# Mutating a minibinder against NosL

The target is the nitrous oxide reductase accessory protein NosL from a Calditrichota bacterium, or possibly one domain of it. The binder is a helical miniprotein of 69 residues.

Target sequence: MKKKFHWLVLWLLGSFLVGGCTPSPAPIRYGQDNCAHCQMLVMDAHFGTELVTDKGKIYVFDSIECLAWHSTASRMPPGQVHSRWVTPVDAPGTLVDAAGAFYLASDNLRSPMGMNLSAFRDESTARSFQQNYGGEVLRWDGVTALVGRRWGQSQ

Starting binder: EELDLEEVKRMSDYEFLRRYPRFYRKFRRNPRKRREYEELALELGLTKKEIFIYIYLYDPDLYRYLISD

Structure prediction before any mutation:
């Protein structure tokens, strides 16, 4: 009886240890966190972004453009990035996976570092904003290409 | 030194960061002023480059500090 009970407790403890190892984002501390690219405060809750490494380190950025630029192979070794997270512009205080998001590049929706990129959870919302503000709807690969062209040309 | 405002307005924000790297580093070492201007930028919808232009125009003592060695 006592030996079987001790084995059950060890089994339950082992189950808890297996469940807790996935790198994940943390809440952004607006007005406190520094952008890992431009070194200014992350102030605007509509534009906060994160990069999470395979080891669980979190880099916070003030904008989609800072995330996109900083996370390229020229700034981070390939294979160290676990996930990237963006704020839907219509849901400040939340983070969604950057790879699944939709984006609008529109000069009528200004962003902190001037690429004027906004994120959305779904395409229909991005298209609705596009109808109202103009601009181009993009996916993540389109965002990185745009930032690379605009910011890479100045090099 | 005098800022060429038309040139700075035409720069990308990345190009601006490379041209004025001391501005951001020295700004971080002055946390009260950094917070003051970052809060103003949020209120007025200014980019980070536009904060620098604002400081040049309206706070020349801080500007001179931020660009100094």
């Amino acid at each position: 009886m006592k030996k079987k009970f001790h084995w059950l407790v060890l089994w339950l403890l082992g189950s808890f240890l297996v469940g807790g190892c996935t790198p994940s984002p943390a809440p952004i501390r607006y007005g406190q966190d520094n952008c890992a690219h431009c070194q200014m405060l992350v102030m605007d809750a509509h534009f906060g972004t994160e990069l999470v490494t395979d080891k669980g380190k979190i880099y916070v950025f003030d904008s989609i453009e800072c995330l996109a630029w900083h996370s390229t192979a020229s700034r981070m070794p390939p294979g160290q990035v676990h996930s990237r997270w963006v704020t839907p512009v219509d849901a400040p205080g939340t983070l969604v996976d950057a790879a699944g998001a939709f984006y609008l590049a529109s000069d009528n929706l200004r962003s902190p570092m001037g690429m004027n990129l906004s994120a959305f959870r779904d395409e229909s919302t991005a298209r609705s904003f596009q109808q109202n503000y103009g601009g181009e709807v993009l996916r993540w690969d389109g965002v990185t290409a745009l930032v690379g062209r605009r910011w890479g040309q100045s090099q | 030194e005098e800022l060429d405002l038309e040139e700075v307005k035409r720069m990308s924000d990345y190009e601006f960061l490379r041209r004025y790297p001391r501005f951001y580093r020295k700004f971080r070492r002055n946390p009260r002023k950094r917070r003051e201007y970052e809060e103003l930028a949020l209120e007025l919808g200014l980019t980070k480059k536009e904060i620098f232009i604002y400081i040049y125009l309206y706070d020349p003592d801080l500007y001179r500090y931020l660009i100094s060695d």

The site on NosL is mostly loop. One stretch presents His37, Cys38, Gln39, Met40, Leu41 and Met43, and another carries Arg110, Pro112 and Met113. Asp44 and Asp62 add negative charge, while the target's helices contribute Trp69 and Trp151. The binder meets this surface with its second through fifth helices.

The structures and every change in binding described here come from a computational model, and none has been measured. Each design is a mutation of the current lead, meaning the best design up to that point, and is compared with it.

## E38Q

Binder Glu38, in helix 4, lies against target Met40, Leu41 and Met43 and hydrogen-bonds to the Leu41 backbone. If E38Q is applied to the starting binder, binding is predicted to go up sharply.

Gln38 keeps the same contacts, and binder Phe52 now reaches target Met40. Glutamine has nearly the shape of glutamate, so the likely benefit is that a charge no longer has to shed its water to sit among hydrophobic side chains. This design becomes the current lead.

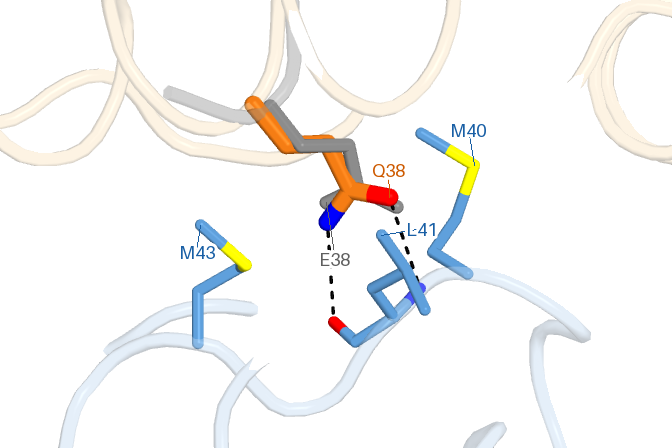
E38Q, with the old side chain in gray, the new one in orange, and target Met40, Leu41 and Met43 in blue. Only one of the repeated predictions is pictured each time, with dashes for its possible hydrogen bonds; only those that persist from model to model count as bonds in the text.

## Q38D

The new Gln38, which holds the target's Leu41 backbone and touches the nearby methionines, is changed to aspartate. With this mutation, the binder is expected to bind much less strongly.

The model cannot place this binder with confidence, so there are no contacts to interpret. Aspartate restores the charge and is a methylene shorter, which may put the backbone hydrogen bond out of reach. Gln38 stays.

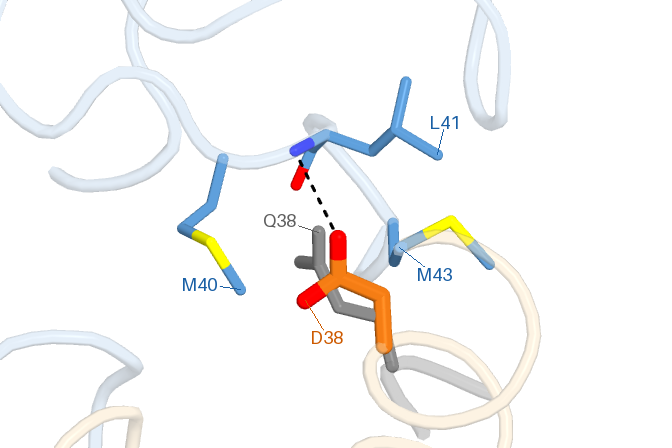
Q38D, shown with target Met40, Leu41 and Met43.

## D13F

Binder Asp13, in helix 2, rests against target Met113. D13F likely makes for a looser binder than the current lead, according to the prediction.

Phe13 still touches Met113 but finds no new partner. Contacts shift elsewhere: binder Tyr24 gains a hydrogen bond to the target's Cys38 backbone, for instance, while binder Leu17 loses target His37 and Cys38. The ring may be disturbing how helix 2 sits, and Asp13 is kept.

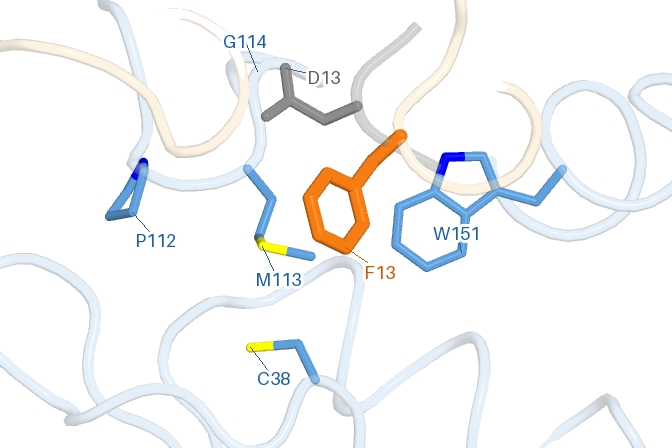
D13F among target Cys38, Pro112, Met113 and Trp151.

## K48H

Binder Lys48, in helix 5, touches target Cys38, Met40 and Met113, forms a salt bridge with Asp62, and shares a main-chain hydrogen bond with Pro112. If K48H is applied, predicted binding goes up.

His48 keeps the main-chain bond, hydrogen-bonds to Asp62, and fits against Met40, Pro112 and Met113. Binder Leu17 also picks up target Met113. An imidazole can satisfy the carboxylate without carrying a full charge, which probably suits these nonpolar surroundings. K48H joins E38Q in the current lead.

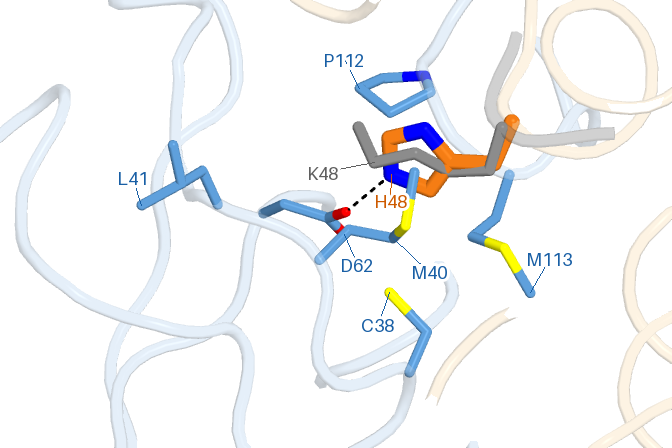
K48H with target Met40, Asp62, Pro112 and Met113.

## R18T

Arg18, in binder helix 2, only grazes target Ser154. If the binder is mutated by R18T, it is expected to bind about as strongly as before.

Thr18 has no persistent contact with the target, and binder Leu17 slips off target His37. The arginine seems to contribute little, but removing it brings no advantage, so the lead is unchanged.

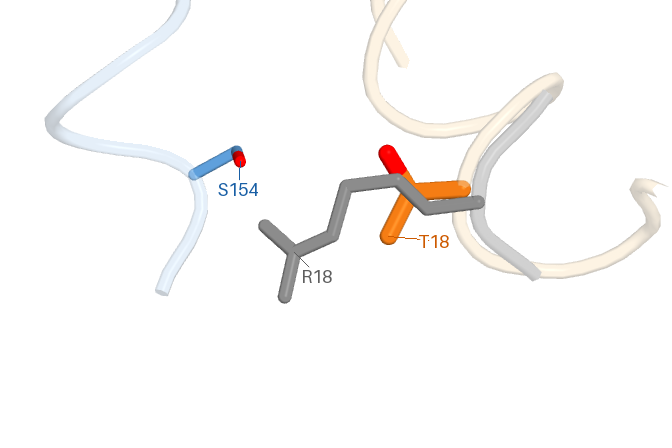
R18T, shown with target Ser154.

## Y14Q

Binder Tyr14, also in helix 2, leans on target Trp69 and Trp151. Y14Q is predicted to give a tighter binder than the current lead.

Gln14 stays in contact with both tryptophans and adds a hydrogen bond to target His37. The inference is that a slimmer side chain provides enough packing here, while its polar tip can engage the histidine. Y14Q is carried forward with E38Q and K48H.

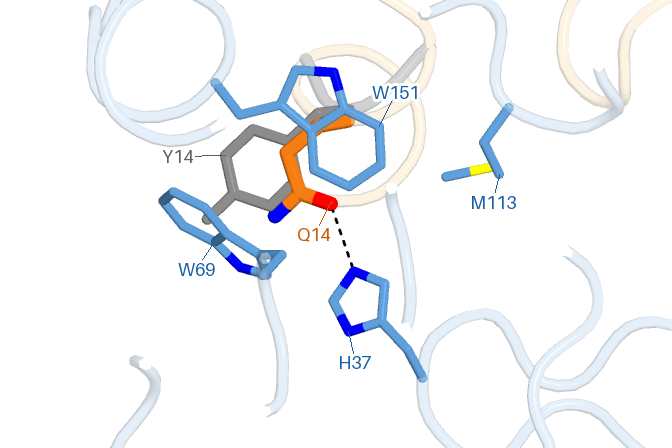
Y14Q beside target His37, Trp69, Met113 and Trp151.

## Y24N

Binder Tyr24, in helix 3, lies against target Met40. With Y24N applied, binding is computed to go down.

Asn24 still touches Met40 and even hydrogen-bonds to the target's Cys38 backbone, but binder Phe52 loses its contact with Met40. Methionine packs well against aromatic rings, and the new bond probably cannot repay the loss of that cover. Tyr24 is retained.

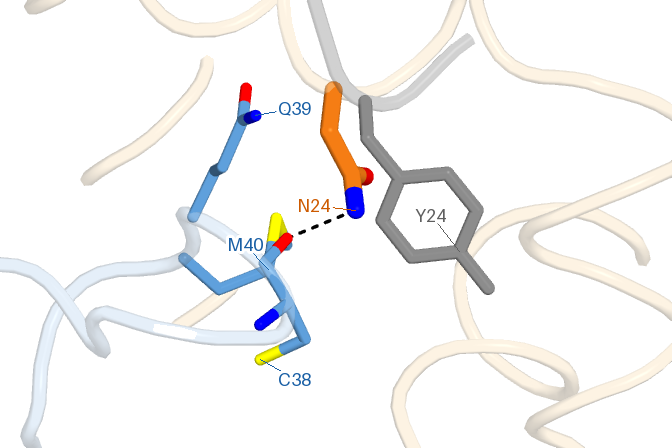
Y24N next to target Cys38, Gln39 and Met40.

## D13Y

Binder Asp13, still resting on target Met113, is now changed to tyrosine. So mutated, the binder is predicted to hold the target far less strongly.

Tyr13 reaches target Cys38, Met113 and Trp151, and binder Ser12 and Arg18 gain hydrogen bonds to target Ser154. However, binder Leu17 loses target His37, and binder Phe52 loses target Met40. As with phenylalanine, a bulky ring seems to shift the binder at the expense of more useful packing. Asp13 stays.

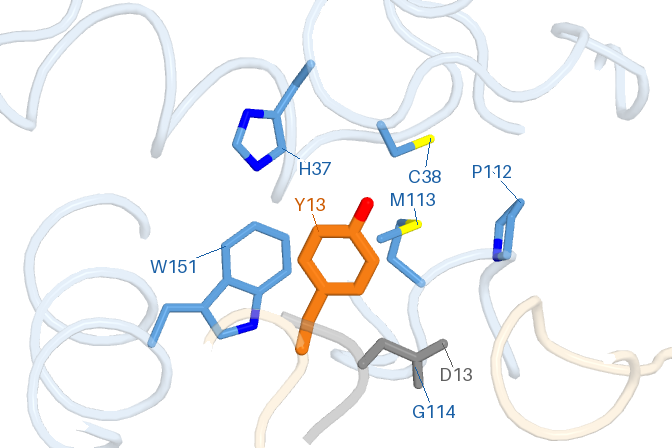
D13Y among target His37, Cys38, Met113 and Trp151.

## R34K

Binder Arg34, in helix 4, hydrogen-bonds to the target's Asn34 and Gln39 backbone and touches its Leu41. In the model, R34K makes the binder neither appreciably tighter nor looser.

Lys34 preserves those hydrogen bonds and lies against target Met40 instead of Leu41. Either long, positively charged donor appears able to do the job. The lead keeps Arg34.

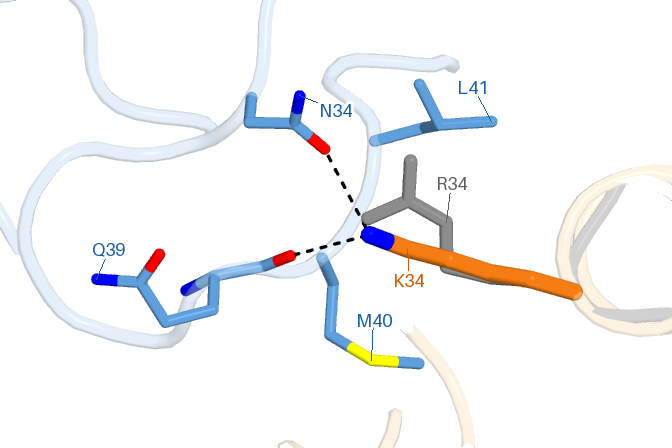
R34K with target Asn34, Gln39, Met40 and Leu41.

## E15F

Glu15, in binder helix 2, makes only glancing contact with target Ser154. If E15F is applied, binding is expected to stay roughly flat.

Phe15 spreads across target Gln153, Ser154 and Gln155. These polar residues end the target sequence and may well be mobile, so covering them probably earns little. The mutation is not kept.

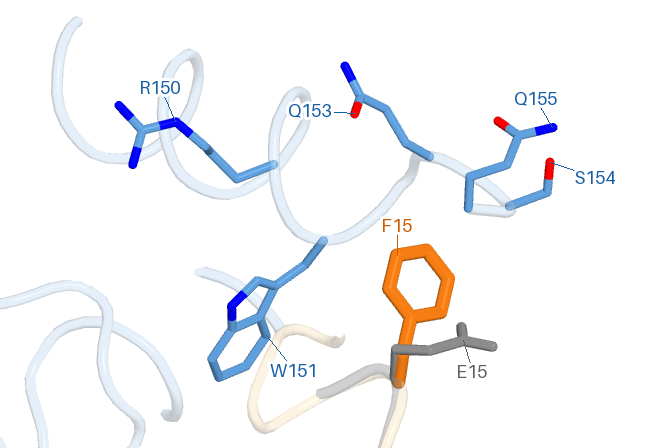
E15F near target Trp151, Gln153, Ser154 and Gln155.

## L46V

Binder Leu46 sits in the loop between helices 4 and 5, with no lasting target contact. A binder carrying L46V is predicted to bind about as strongly as the current lead.

Val46 just brushes target Arg110. The side chain seems too peripheral for a smaller hydrophobe to matter, and Leu46 remains.

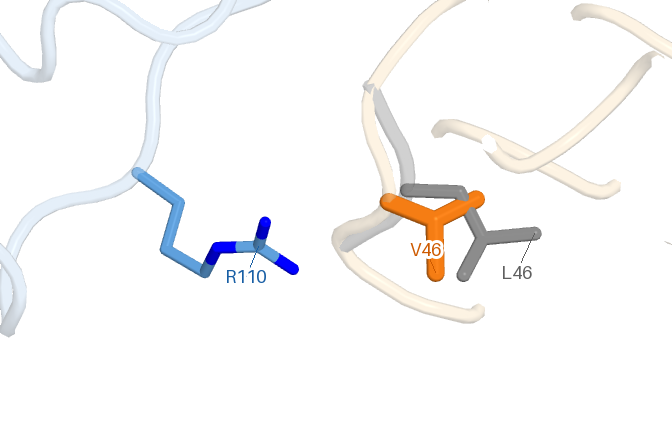
L46V, shown with target Arg110.

## T47S

In the same binder loop, Thr47 skims target Arg110, Ser111, Pro112 and Gly114. T47S likely leaves the modelled grip neither tighter nor looser.

Ser47 makes the same light contacts, which suggests that the threonine methyl group does little for the interface. The lead retains Thr47.

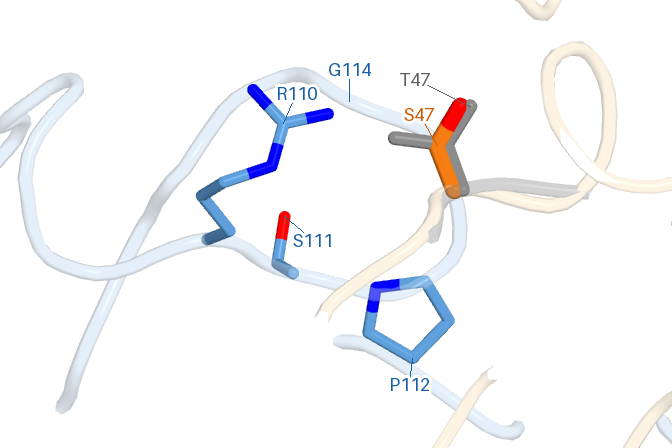
T47S alongside target Arg110, Ser111, Pro112 and Gly114.

## R35N

Binder Arg35, in helix 4, hydrogen-bonds to the target's Gly31 backbone and lies against its Leu41. If R35N is applied, computed binding stays about level.

Asn35 gives up that bond and scarcely reaches Leu41, and binder Arg34 loses its bond to the target's Gln39 backbone. These bonds may be exposed enough for water to replace them cheaply, though the contacts alone do not explain the tolerance. Arg35 stays.

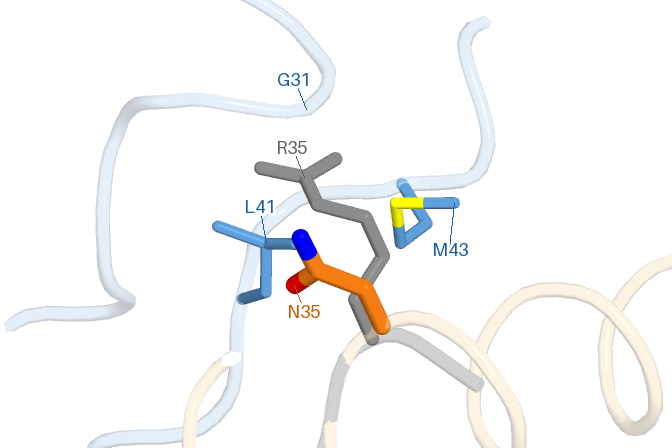
R35N with target Gly31, Leu41 and Met43.

## Q38R

Binder Gln38, seated against target Met40, Leu41 and Met43 and bonded to the Leu41 backbone, is changed to arginine. With this mutation, the binder is expected to bind far less strongly.

Arg38 retains only the Met43 contact, and the backbone hydrogen bond is gone. It is probably too long for the space, and it returns a charge to a hydrophobic patch. Gln38 is kept.

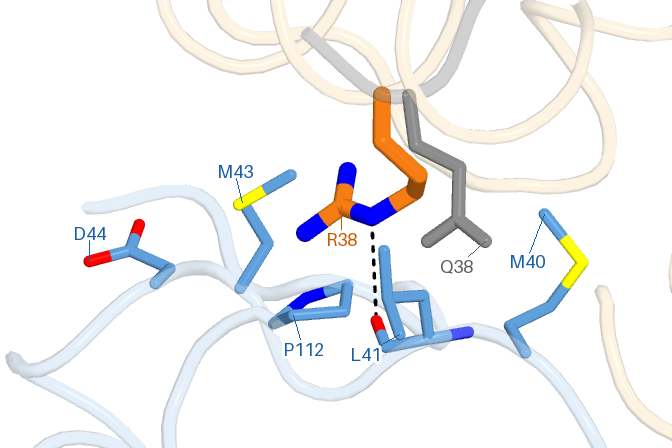
Q38R among target Met40, Leu41, Met43 and Asp44.

## L46R

Binder Leu46, the loop residue without a stable partner on the target, is this time changed to arginine. L46R is predicted to make the binder neither tighter nor looser than the current lead.

Arg46 finds no stable partner either. Together with the valine result, this suggests that the interface is largely indifferent to this side chain. The lead is unchanged.

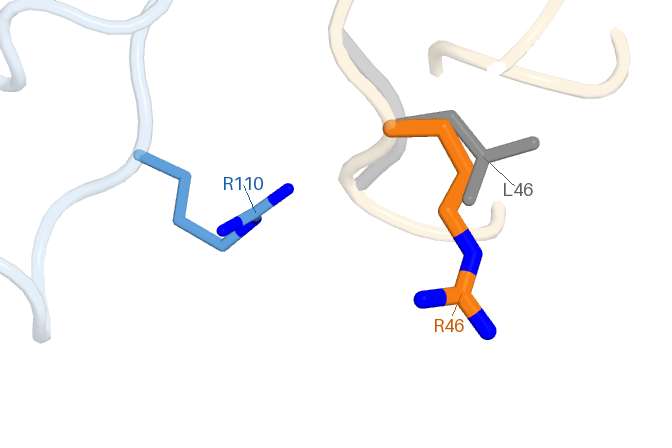
L46R, shown with target Arg110.

## Q14E

Binder Gln14 hydrogen-bonds to target His37 and rests against Trp69 and Trp151. If Q14E is applied, predicted binding stays essentially flat.

Glu14 keeps these contacts and also accepts a hydrogen bond from Trp69. That gain may be offset by the cost of partly burying a charge. Both residues reach His37, which fits the idea that this bond is their advantage over tyrosine. Gln14 remains.

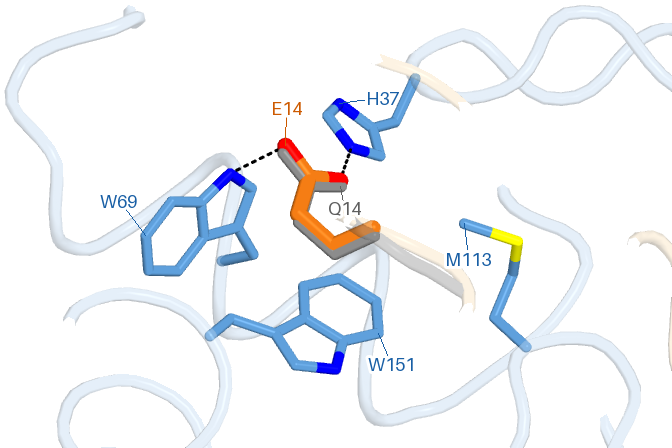
Q14E beside target His37, Trp69, Met113 and Trp151.

## R35Y

Binder Arg35, which reaches the target's Gly31 backbone and Leu41, is now changed to tyrosine. The mutated binder is expected to bind about as strongly as the current lead.

Tyr35 trades the hydrogen bond for packing against target Leu41 and Met43. Since arginine, asparagine and tyrosine all fare alike, none of these contacts seems decisive. The mutation is not adopted.

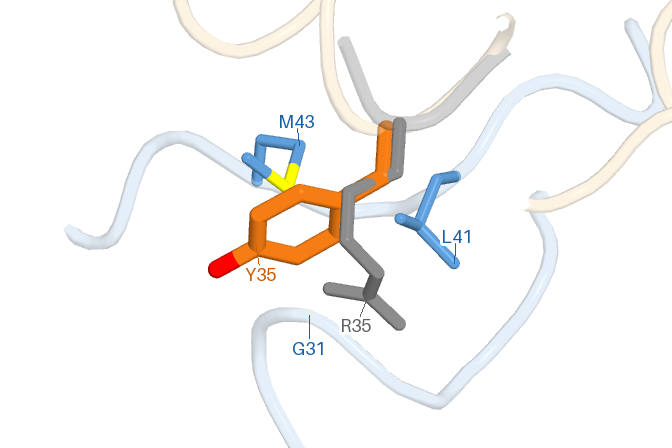
R35Y with target Gly31, Leu41 and Met43.

## The final design: E38Q, K48H and Y14Q

The best design overall carries E38Q, K48H and Y14Q. It is predicted to bind far better than the starting binder, and its interface is modelled with confidence.

Final binder: EELDLEEVKRMSDQEFLRRYPRFYRKFRRNPRKRREYQELALELGLTHKEIFIYIYLYDPDLYRYLISD

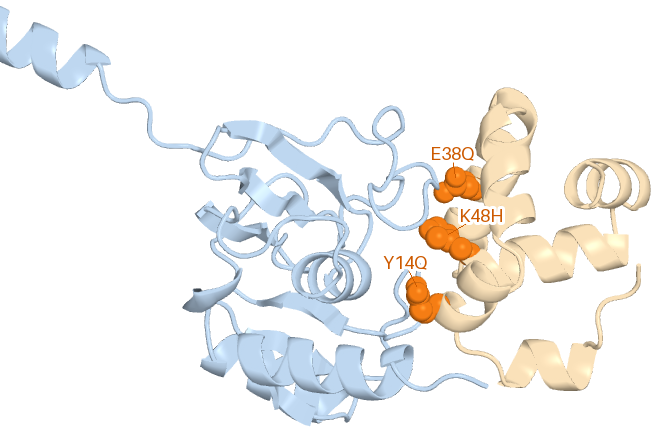
The final complex, with the target in pale blue, the binder in pale orange, and the side chains changed by Y14Q, E38Q and K48H as orange spheres.

## What NosL wants from a binder

The predictions favor side chains that pack against the target's hydrophobic residues while placing a hydrogen bond among them. Binder position 38 is the clearest case: neutral glutamine, bonded to the target's Leu41 backbone, does far better than glutamate, aspartate or arginine. At binder position 48, histidine is preferred to lysine for meeting target Asp62 amid Met40, Pro112 and Met113. At binder position 14, glutamine or glutamate can engage target His37 while lying against Trp69 and Trp151.

The models also favor aromatic cover for target Met40, supplied by binder Tyr24, Phe27 and Phe52, although only Tyr24 is tested directly. Binder Leu17, against target His37, Cys38 and Met113, and the salt bridge from binder Glu50 to target Arg110 are also part of the interface but untested. Binder positions 15, 18, 34, 35, 46 and 47 accept the substitutions tried with little predicted effect.

On this evidence, the things to avoid in the binder are a charged or ill-fitting residue at 38, an aromatic ring in place of the small Asp13, and a short polar replacement for Tyr24. Extra contacts alone do not improve predicted binding, particularly when they lie on the target's tail or come at the cost of packing around its Met40.